Side-chain chemistry at a minibinder interface with Cas4

The chemical problem at this site is to cover nonpolar side chains while accommodating the charged groups and backbone that lie among them. Burying hydrocarbon is generally favorable, but a polar group that loses its water needs a new partner. The target is the CRISPR-associated exonuclease Cas4 from Oscillospiraceae, and the binder is a 76-residue minibinder.

Target sequence: MKSSDTLTEIRSVQQYLYCPHRWGLMETDCSWAENVFVCKGNLIHENVDAGKCGSARSAIVERSVRVYNDDWGLFGVIDCLELRRSPSGCLIGKYGERFELTIVKYKVRSPKAGDFRREDAMQLLAQKICADGIFKTDCKTFFYYADTRKRIRVDFREDDYAFLKSTLSEMKALREACVIPPIRDGQYCGGCSLKDICMPKGEKRRHAKTA

Starting binder sequence: MSKEVVLELEQASPLMQEAIKQLLLEKYGVKVKEGEPVKLVFTKSGVPVKIEVRGEIYSIKIKEIFRKANKIQFGL

Computed backbone of the complex, before any changes:
Amino acid sequence: MKSSDTLTEIRSVQQYLYCPHRWGLMETDCSWAENVFVCKGNLIHENVDAGKCGSARSAIVERSVRVYNDDWGLFGVIDCLELRRSPSGCLIGKYGERFELTIVKYKVRSPKAGDFRREDAMQLLAQKICADGIFKTDCKTFFYYADTRKRIRVDFREDDYAFLKSTLSEMKALREACVIPPIRDGQYCGGCSLKDICMPKGEKRRHAKTA
Amino acid sequence: MSKEVVLELEQASPLMQEAIKQLLLEKYGVKVKEGEPVKLVFTKSGVPVKIEVRGEIYSIKIKEIFRKANKIQFGL
């Protein structure tokens, strides 16, 4: 079976960048079935906490937008897509009009430093790449932080695209080789929901799994 | 030992239910009647999605489902 036809789920990008080891543990259960659980979830999922996008005056809000991109090997869901009428926008057949599209990623908590975390930005960029291809446009991208009620515009540059492409290549290679990346030196695991399974201080038991 | 996850079509969102029903008709000529049981079966490989209707099994890729959903949701 050609592995080039396999898509990477957008949420996995954030998970990988957050903790490659945790991501690896989930992948090496010898299951391509991360796609199965993601596909099942995507079929059930209508909305979670993405109903609040901040201010959306004069915008149509579309939710649970399924997206993909073959060239990048990506698929996933955009929880909030804002459509604002614009003569220079993309044509949306459902409405018979042209719209400027904005992706808004909802986060409960703002970061302690800076405007956003890199792993969240790469997830947002992956969503943008997919939507831009589907709608043939250049989507705007924002974070909305519920705790501060701040809406933060993100502008991606060429080096952001290069980093995401490199990240996807790394993930693909690791998946194909069935390699679990080790826990990073000095990594803080205090907030991780998988500590009991991962056992970050005694991880040697998990390194040799193969498909 | 295959690990199978089963989802009843009615558990999926209305958009995804419609997308799958349209694809069954378009690809296989299968029309799903109102209230008729349809099962989605996910095998260990996870691709394609296996769909059981009236004892017969049909295969549809997740990307095809997403593309159909986009057509329904946005008229693309």
């Amino acid at each position: 079976m050609k592995s080039s036809d396999t898509l990477t789920e957008i949420r996995s990008v954030q998970q990988y960048l957050y903790c490659p080891h945790r991501w690896g543990l989930m992948e090496t259960d010898c299951s391509w079935a991360e796609n199965v659980f993601v596909c099942k979830g995507n079929l059930i999922h209508e909305n979670v906490d993405a109903g609040k996008c901040g201010s959306a005056r004069s915008a149509i809000v579309e939710r649970s937008v399924r997206v993909y991109n073959d060239d990048w090997g990506l698929f996933g869901v955009i929880d909030c897509l804002e459509l604002r009428r614009s003569p220079s926008g993309c044509l949306i057949g459902k409405y018979g009009e042209r719209f400027e599209l904005t992706i808004v990623k909802y986060k409960v908590r703002s970061p302690k430093a800076g405007d956003f975390r890199r792993e969240d930005a790469m997830q947002l960029l992956a969503q943008k790449i997919c939507a831009d291809g589907i709608f043939k446009t250049d989507c705007k991208t924002f974070f909305y932080y519920a705790d501060t009620r701040k809406r933060i515009r993100v502008d991606f540059r060429e080096d952001d695209y290069a980093f995401l492409k490199s990240t996807l290549s790394e993930m693909k290679a690791l998946r194909e080789a069935c390699v679990i990346p080790p826990i990073r030196d000095g990594q803080y695991c205090g907030g991780c929901s998988l500590k009991d399974i991962c056992m970050p201080k005694g991880e040697k038991r998990r390194h040799a799994k193969t498909a | 030992m295959s690990k199978e996850v089963v989802l009843e079509l009615e558990q999926a969102s209305p958009l995804m239910q419609e997308a799958i029903k349209q694809l069954l008709l378009e690809k296989y000529g299968v029309k799903v009647k109102e209230g008729e049981p349809v099962k989605l079966v996910f095998t260990k490989s996870g691709v394609p999605v296996k769909i059981e209707v009236r004892g017969e099994i049909y295969s549809i890729k997740i990307k095809e489902i997403f593309r159909k959903a986009n057509k329904i949701q946005f008229g693309l």

All structures and outcomes here are computed, and none has been checked by experiment. Each variant is made from and compared with the baseline, the best design so far.

1. N70F, in the binder's second helix, is predicted to leave binding about the same. Asn70 hydrogen-bonds to the backbone of target Arg66, whereas Phe70 lies against target Val65, Ile134 and Phe135. Elsewhere, several contacts with target Leu43 disappear and binder Ser13 gains a hydrogen bond to target Glu46. Gains and losses may cancel, and the baseline keeps Asn70.

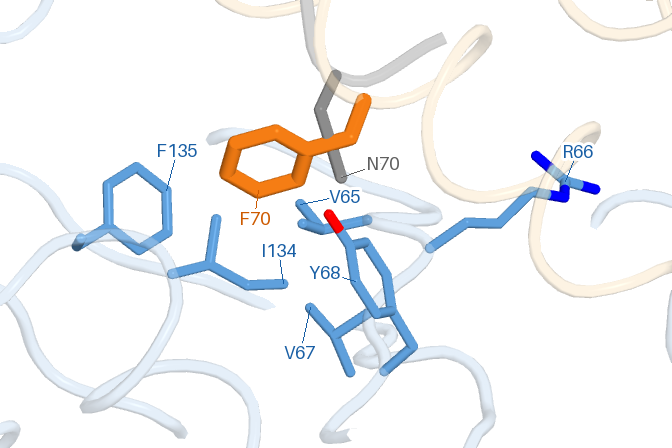
N70F beside target Val65, Arg66, Ile134 and Phe135, with the old side chain gray, the new one orange and target residues blue. In every panel, a dashed line is a polar contact in that particular model; the text counts only contacts that most of the models share.

2. F74Y, further along that helix, is predicted to impair binding severely. Phe74 sits among target Glu62, Val65, Leu81, Ile92 and Phe135, and its backbone hydrogen-bonds to that of target Gly93 and Lys94. A hydroxyl may be costly in such nonpolar surroundings, but the variant cannot be placed reliably enough to tell. It is dropped.

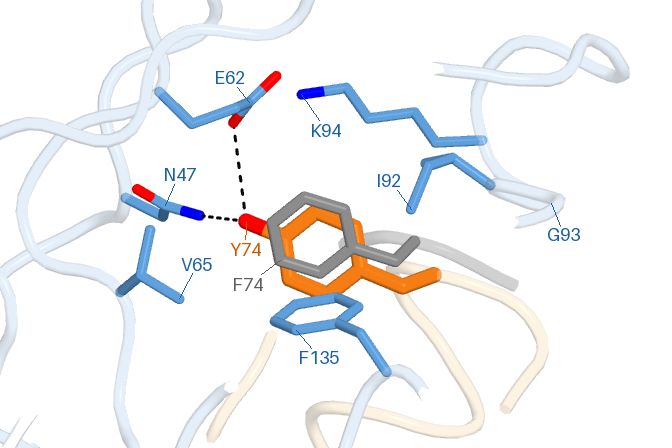
F74Y with target Glu62, Val65, Ile92 and Phe135.

3. Q73D and F74E, neighbors in the second helix, together greatly impair predicted binding and are discarded. In the baseline, Gln73 hydrogen-bonds to target Glu62 and the backbone of target Arg63. The variant's contacts are uncertain, although two carboxylates near Glu62 and the loss of a nonpolar ring are plausible penalties.

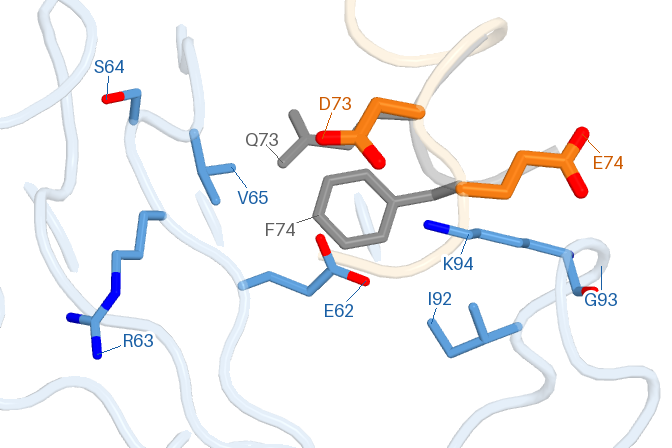
Q73D and F74E laid onto the baseline pose, near target Glu62, Arg63, Val65 and Ile92.

4. Combining M16L, in the first helix, with F74E is also expected to impair binding sharply. Binder Met16 normally touches target Leu43 and Arg66, but no trustworthy arrangement emerges for this variant, and the baseline stands. Suspicion falls on F74E, shared with the previous variant, though neither tests it alone.

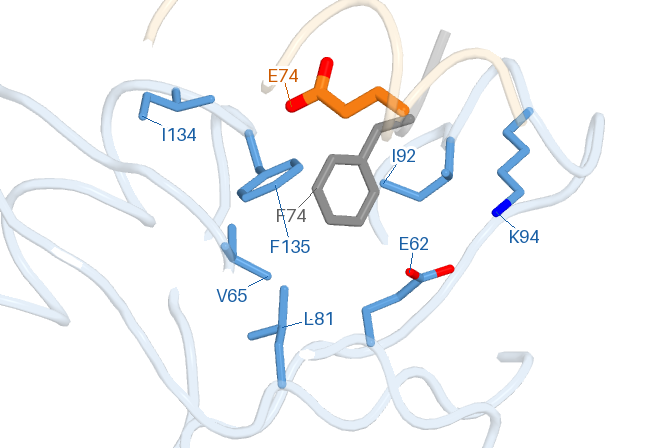
F74E laid onto the baseline pose, among target Glu62, Val65, Leu81, Ile92 and Phe135.

5. Q73L is predicted to impair binding. Leucine still rests against target Glu62, but its side chain cannot reproduce glutamine's hydrogen bonds. New contacts from binder Lys44 to target Trp32 and from binder Ile65 to target Leu43 apparently fail to compensate, so Gln73 stays.

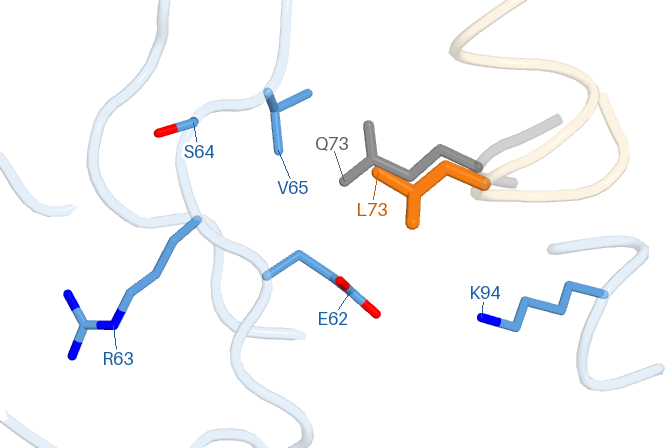
Q73L next to target Glu62, Arg63 and Ser64.

6. With Q73R, predicted binding is essentially unchanged. Arg73 forms a salt bridge with target Glu62 and hydrogen-bonds to the backbone of target Arg63 and Ser64, while binder Phe74 loses touch with target Leu81. Another long hydrogen-bond donor seems able to do glutamine's job, but it does not displace the baseline.

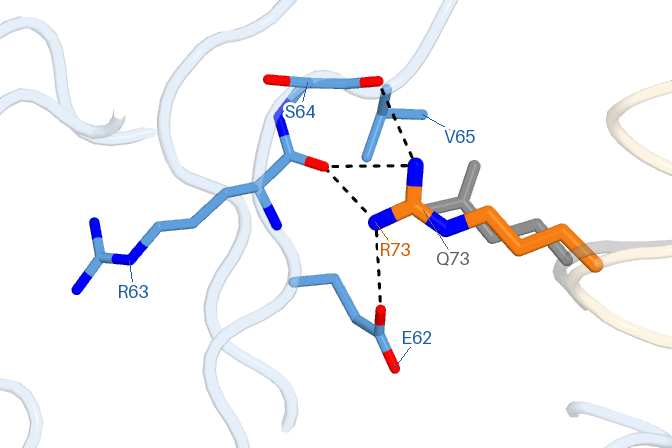
Q73R alongside the target strand from Glu62 to Val65.

7. S13T, in a binder loop, and F74I together make little difference to modelled binding. Thr13 loses serine's backbone hydrogen bond to target Leu43 and touches target His45 as well as Glu46. Ile74 keeps most of the ring's partners but misses target Leu81 and the backbone bond to Gly93. Neither substitution is kept, yet the pair suggests that position 74 need not be aromatic.

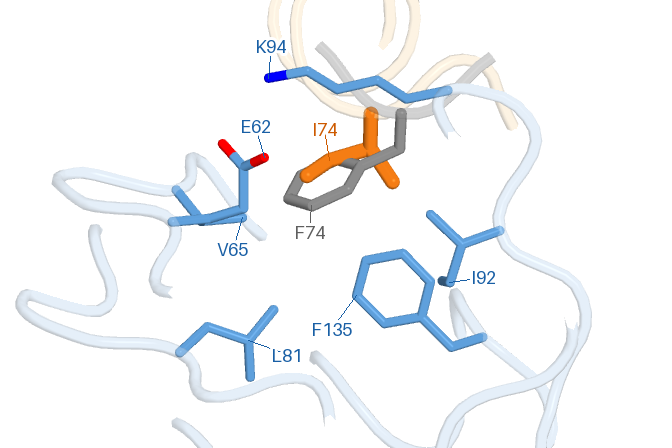
F74I with target Val65, Leu81, Ile92 and Phe135.

8. For S13R with Q73E, the prediction is a large impairment of binding. Arg13 retains the backbone bond to target Leu43 but brings positive charge close to target Arg66. Glu73 forms a salt bridge with that arginine, yet gives up glutamine's hydrogen bonds and approaches target Glu62. Repulsion at either site could contribute, and both substitutions are set aside.

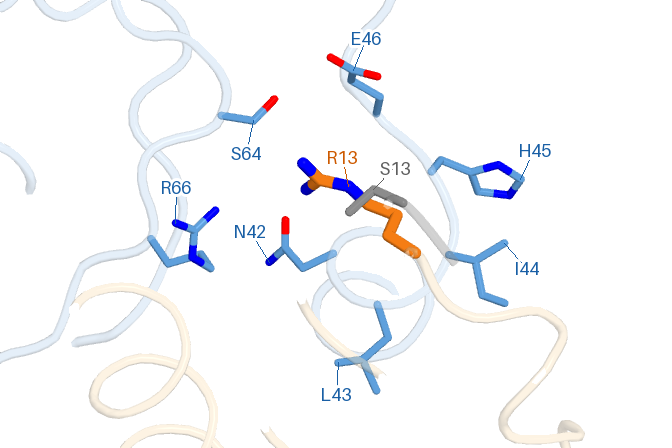
S13R near target Leu43, His45, Glu46 and Arg66.

9. F66L, in the second helix, has no appreciable effect on predicted binding. Leucine preserves the ring's contacts with target Arg66, Tyr68 and Phe75 while losing those with Asn42 and Gly76. The preserved contacts are presumably the more important ones. Phe66 remains in the baseline.

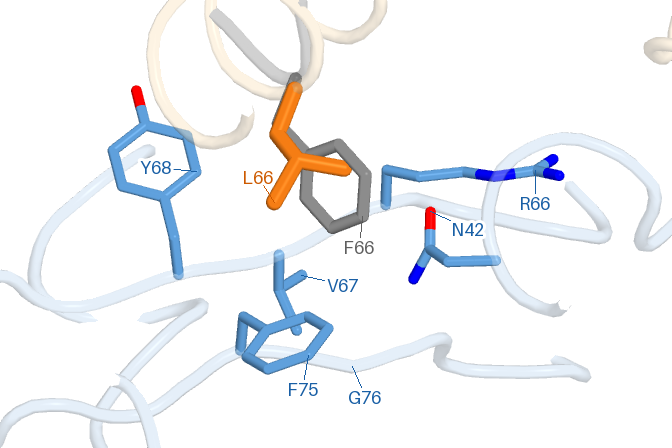
F66L with target Asn42, Arg66, Tyr68, Phe75 and Gly76.

10. On its own, Q73D is computed to impair binding and is not retained. The short acidic side chain loses glutamine's hydrogen bonds and only grazes target Lys94, and binder Phe74 parts from target Leu81. The penalty is milder than in variant 3, which implies that F74E adds harm there.

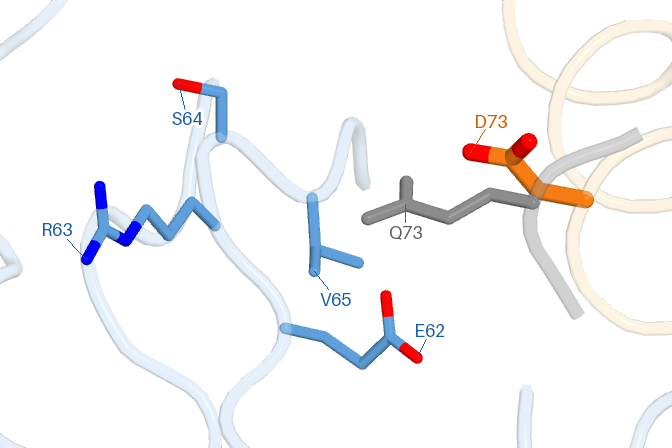
Q73D beside target Glu62, Arg63, Ser64 and Val65.

11. L15F, in the first helix, together with F74Y is predicted to impair binding. Either residue at position 15 merely brushes target Arg66. Tyr74 hydrogen-bonds to target Glu62 but leaves Leu81, Ile92 and Phe135, and in the shifted pose binder Gln73 exchanges its usual partners for target Arg66. Satisfying the hydroxyl may come at the expense of nonpolar packing. The contacts do not establish why the loss is smaller than with F74Y alone, and the baseline holds.

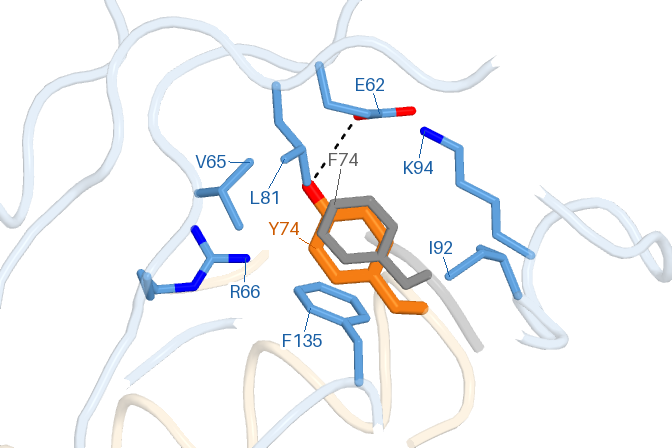
F74Y with target Glu62, Val65, Arg66, Lys94 and Phe135.

12. F74L is predicted to improve binding and becomes the baseline. Leu74 keeps contact with target Glu62, Ile92 and Phe135 and the backbone bonds to Gly93 and Lys94, but no longer reaches Val65 or Leu81. Binder Phe66 picks up target Val77, while binder Leu7 and Ala12 leave target Leu43. A smaller nonpolar side chain may let the helix settle more comfortably, although the contacts alone do not explain the gain.

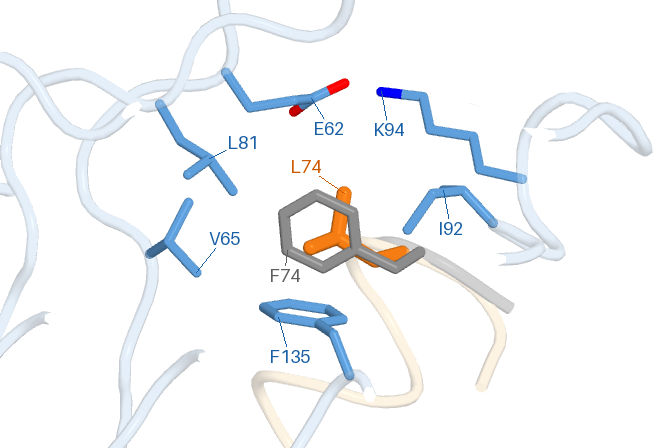
F74L among target Glu62, Val65, Leu81, Ile92 and Phe135.

13. Adding I62F in the second helix and L76F at the binder's C terminus impairs predicted binding. Position 62 extends its contacts from target Phe75 to Cys39 and Leu43, and position 76 from target Phe135 to Ile134. Binder Lys63, however, loses its packing against target Asp70. The extra contacts evidently bring no net benefit, perhaps because one or both rings fit awkwardly, and neither is carried forward.

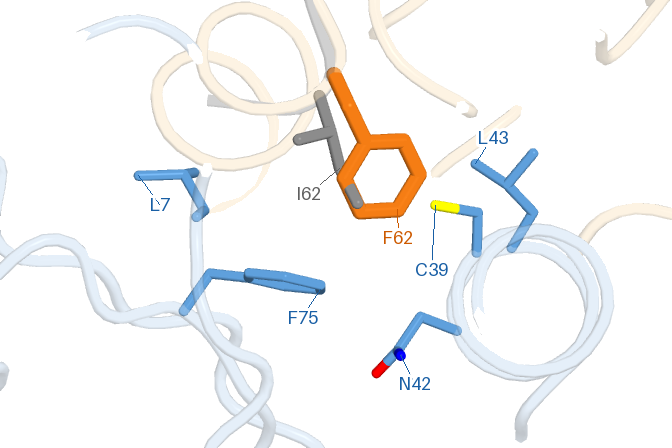
I62F with target Cys39, Leu43 and Phe75.

14. T43E, in a binder loop, is predicted to be roughly neutral for binding. Thr43 scarcely reaches target Cys39, and Glu43 finds no lasting partner. The new charge probably stays in water, where it costs and contributes little. Threonine is kept.

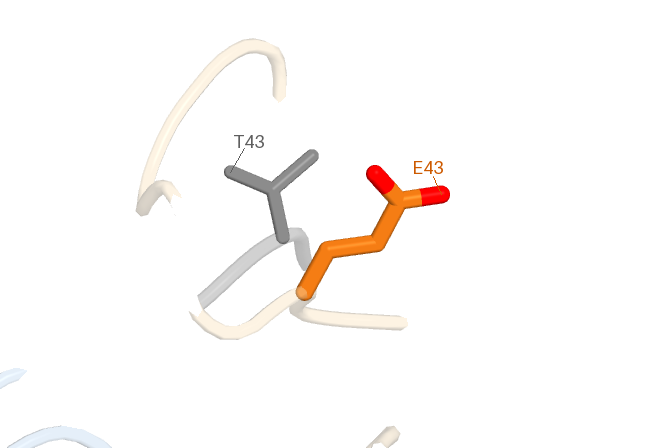
T43E, with no target residue close enough to be drawn.

15. V5K, in the first strand, and K44R, in a loop, are together expected to improve binding, and both enter the baseline. Val5 touches target Val36, whereas Lys5 lies against target Cys30 and forms a salt bridge with Glu34. Arg44 gives up lysine's hydrogen bond to the backbone of target Thr28 and only skims target Cys30 and Trp32. The binder also shifts, bringing its Ala12, Ser13 and Met16 to target Phe37 and shedding some contacts with target Cys39, Lys40 and Leu43. The salt bridge and repacking may both help, but neither substitution can be credited separately.

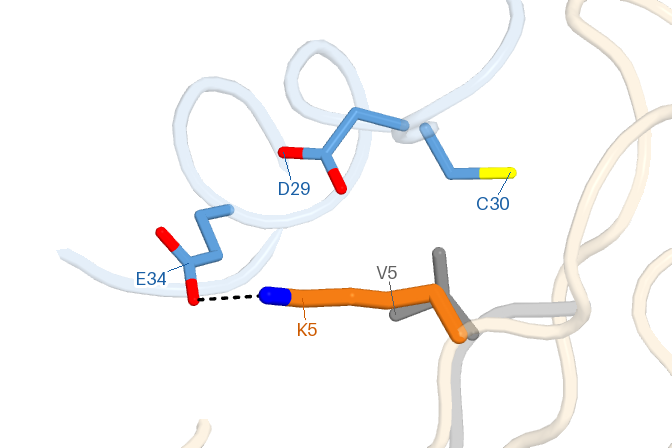
V5K near target Asp29, Cys30 and Glu34, with the old binder laid onto the new pose.

16. V49I, in the third strand, and K63S, in the second helix, leave predicted binding much as it is. Ile49 makes fuller contact with target Phe37 than valine does. Ser63 still touches target Tyr68 but replaces the salt bridge to target Asp70 with a hydrogen bond, and binder Ser45 loses its bond to the backbone of target Glu9. These effects may be small or may offset each other, and the pair is not adopted.

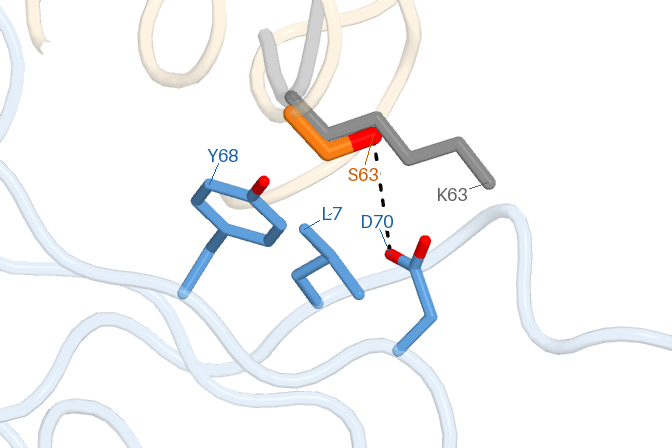
K63S with target Leu7, Tyr68 and Asp70.

The best design overall carries V5K, K44R and F74L. Its interface is modelled with confidence, and it is predicted to bind far better than the starting binder.

Final binder sequence: MSKEKVLELEQASPLMQEAIKQLLLEKYGVKVKEGEPVKLVFTRSGVPVKIEVRGEIYSIKIKEIFRKANKIQLGL

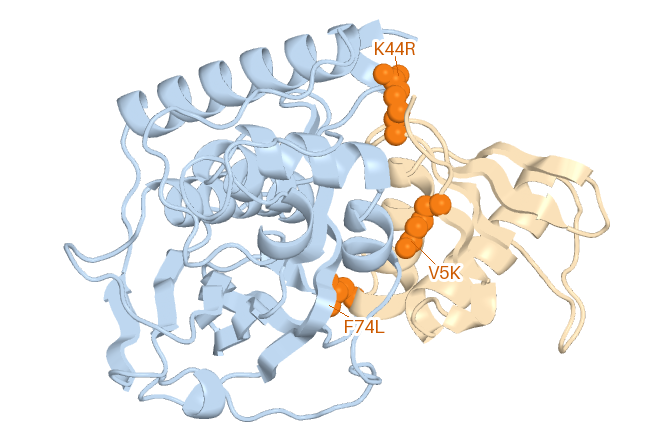
The final complex, with the target pale blue, the binder pale orange and the side chains that differ from the start as orange spheres.

The predictions favor a binder whose second helix combines nonpolar packing with specific hydrogen bonds. Position 74 does best with leucine against target Ile92 and Phe135, its backbone bonded to target Gly93 and Lys94. Position 73 suits a long donor, glutamine or arginine, facing target Glu62 and the adjacent backbone. Position 66 accepts phenylalanine or leucine against target Tyr68 and Phe75. Beyond this helix, binder Lys5 and Arg44 are favored as a pair, in a pose where Lys5 meets target Glu34 and nonpolar binder residues, including Met16, Ile20 and Phe42, gather around target Phe37.

The predictions argue against tyrosine or glutamate at binder position 74 and against leucine or an acidic residue at 73, although glutamate there is seen only alongside Arg13. They also disfavor enlarging positions 62 and 76 together to phenylalanine, despite the added contacts.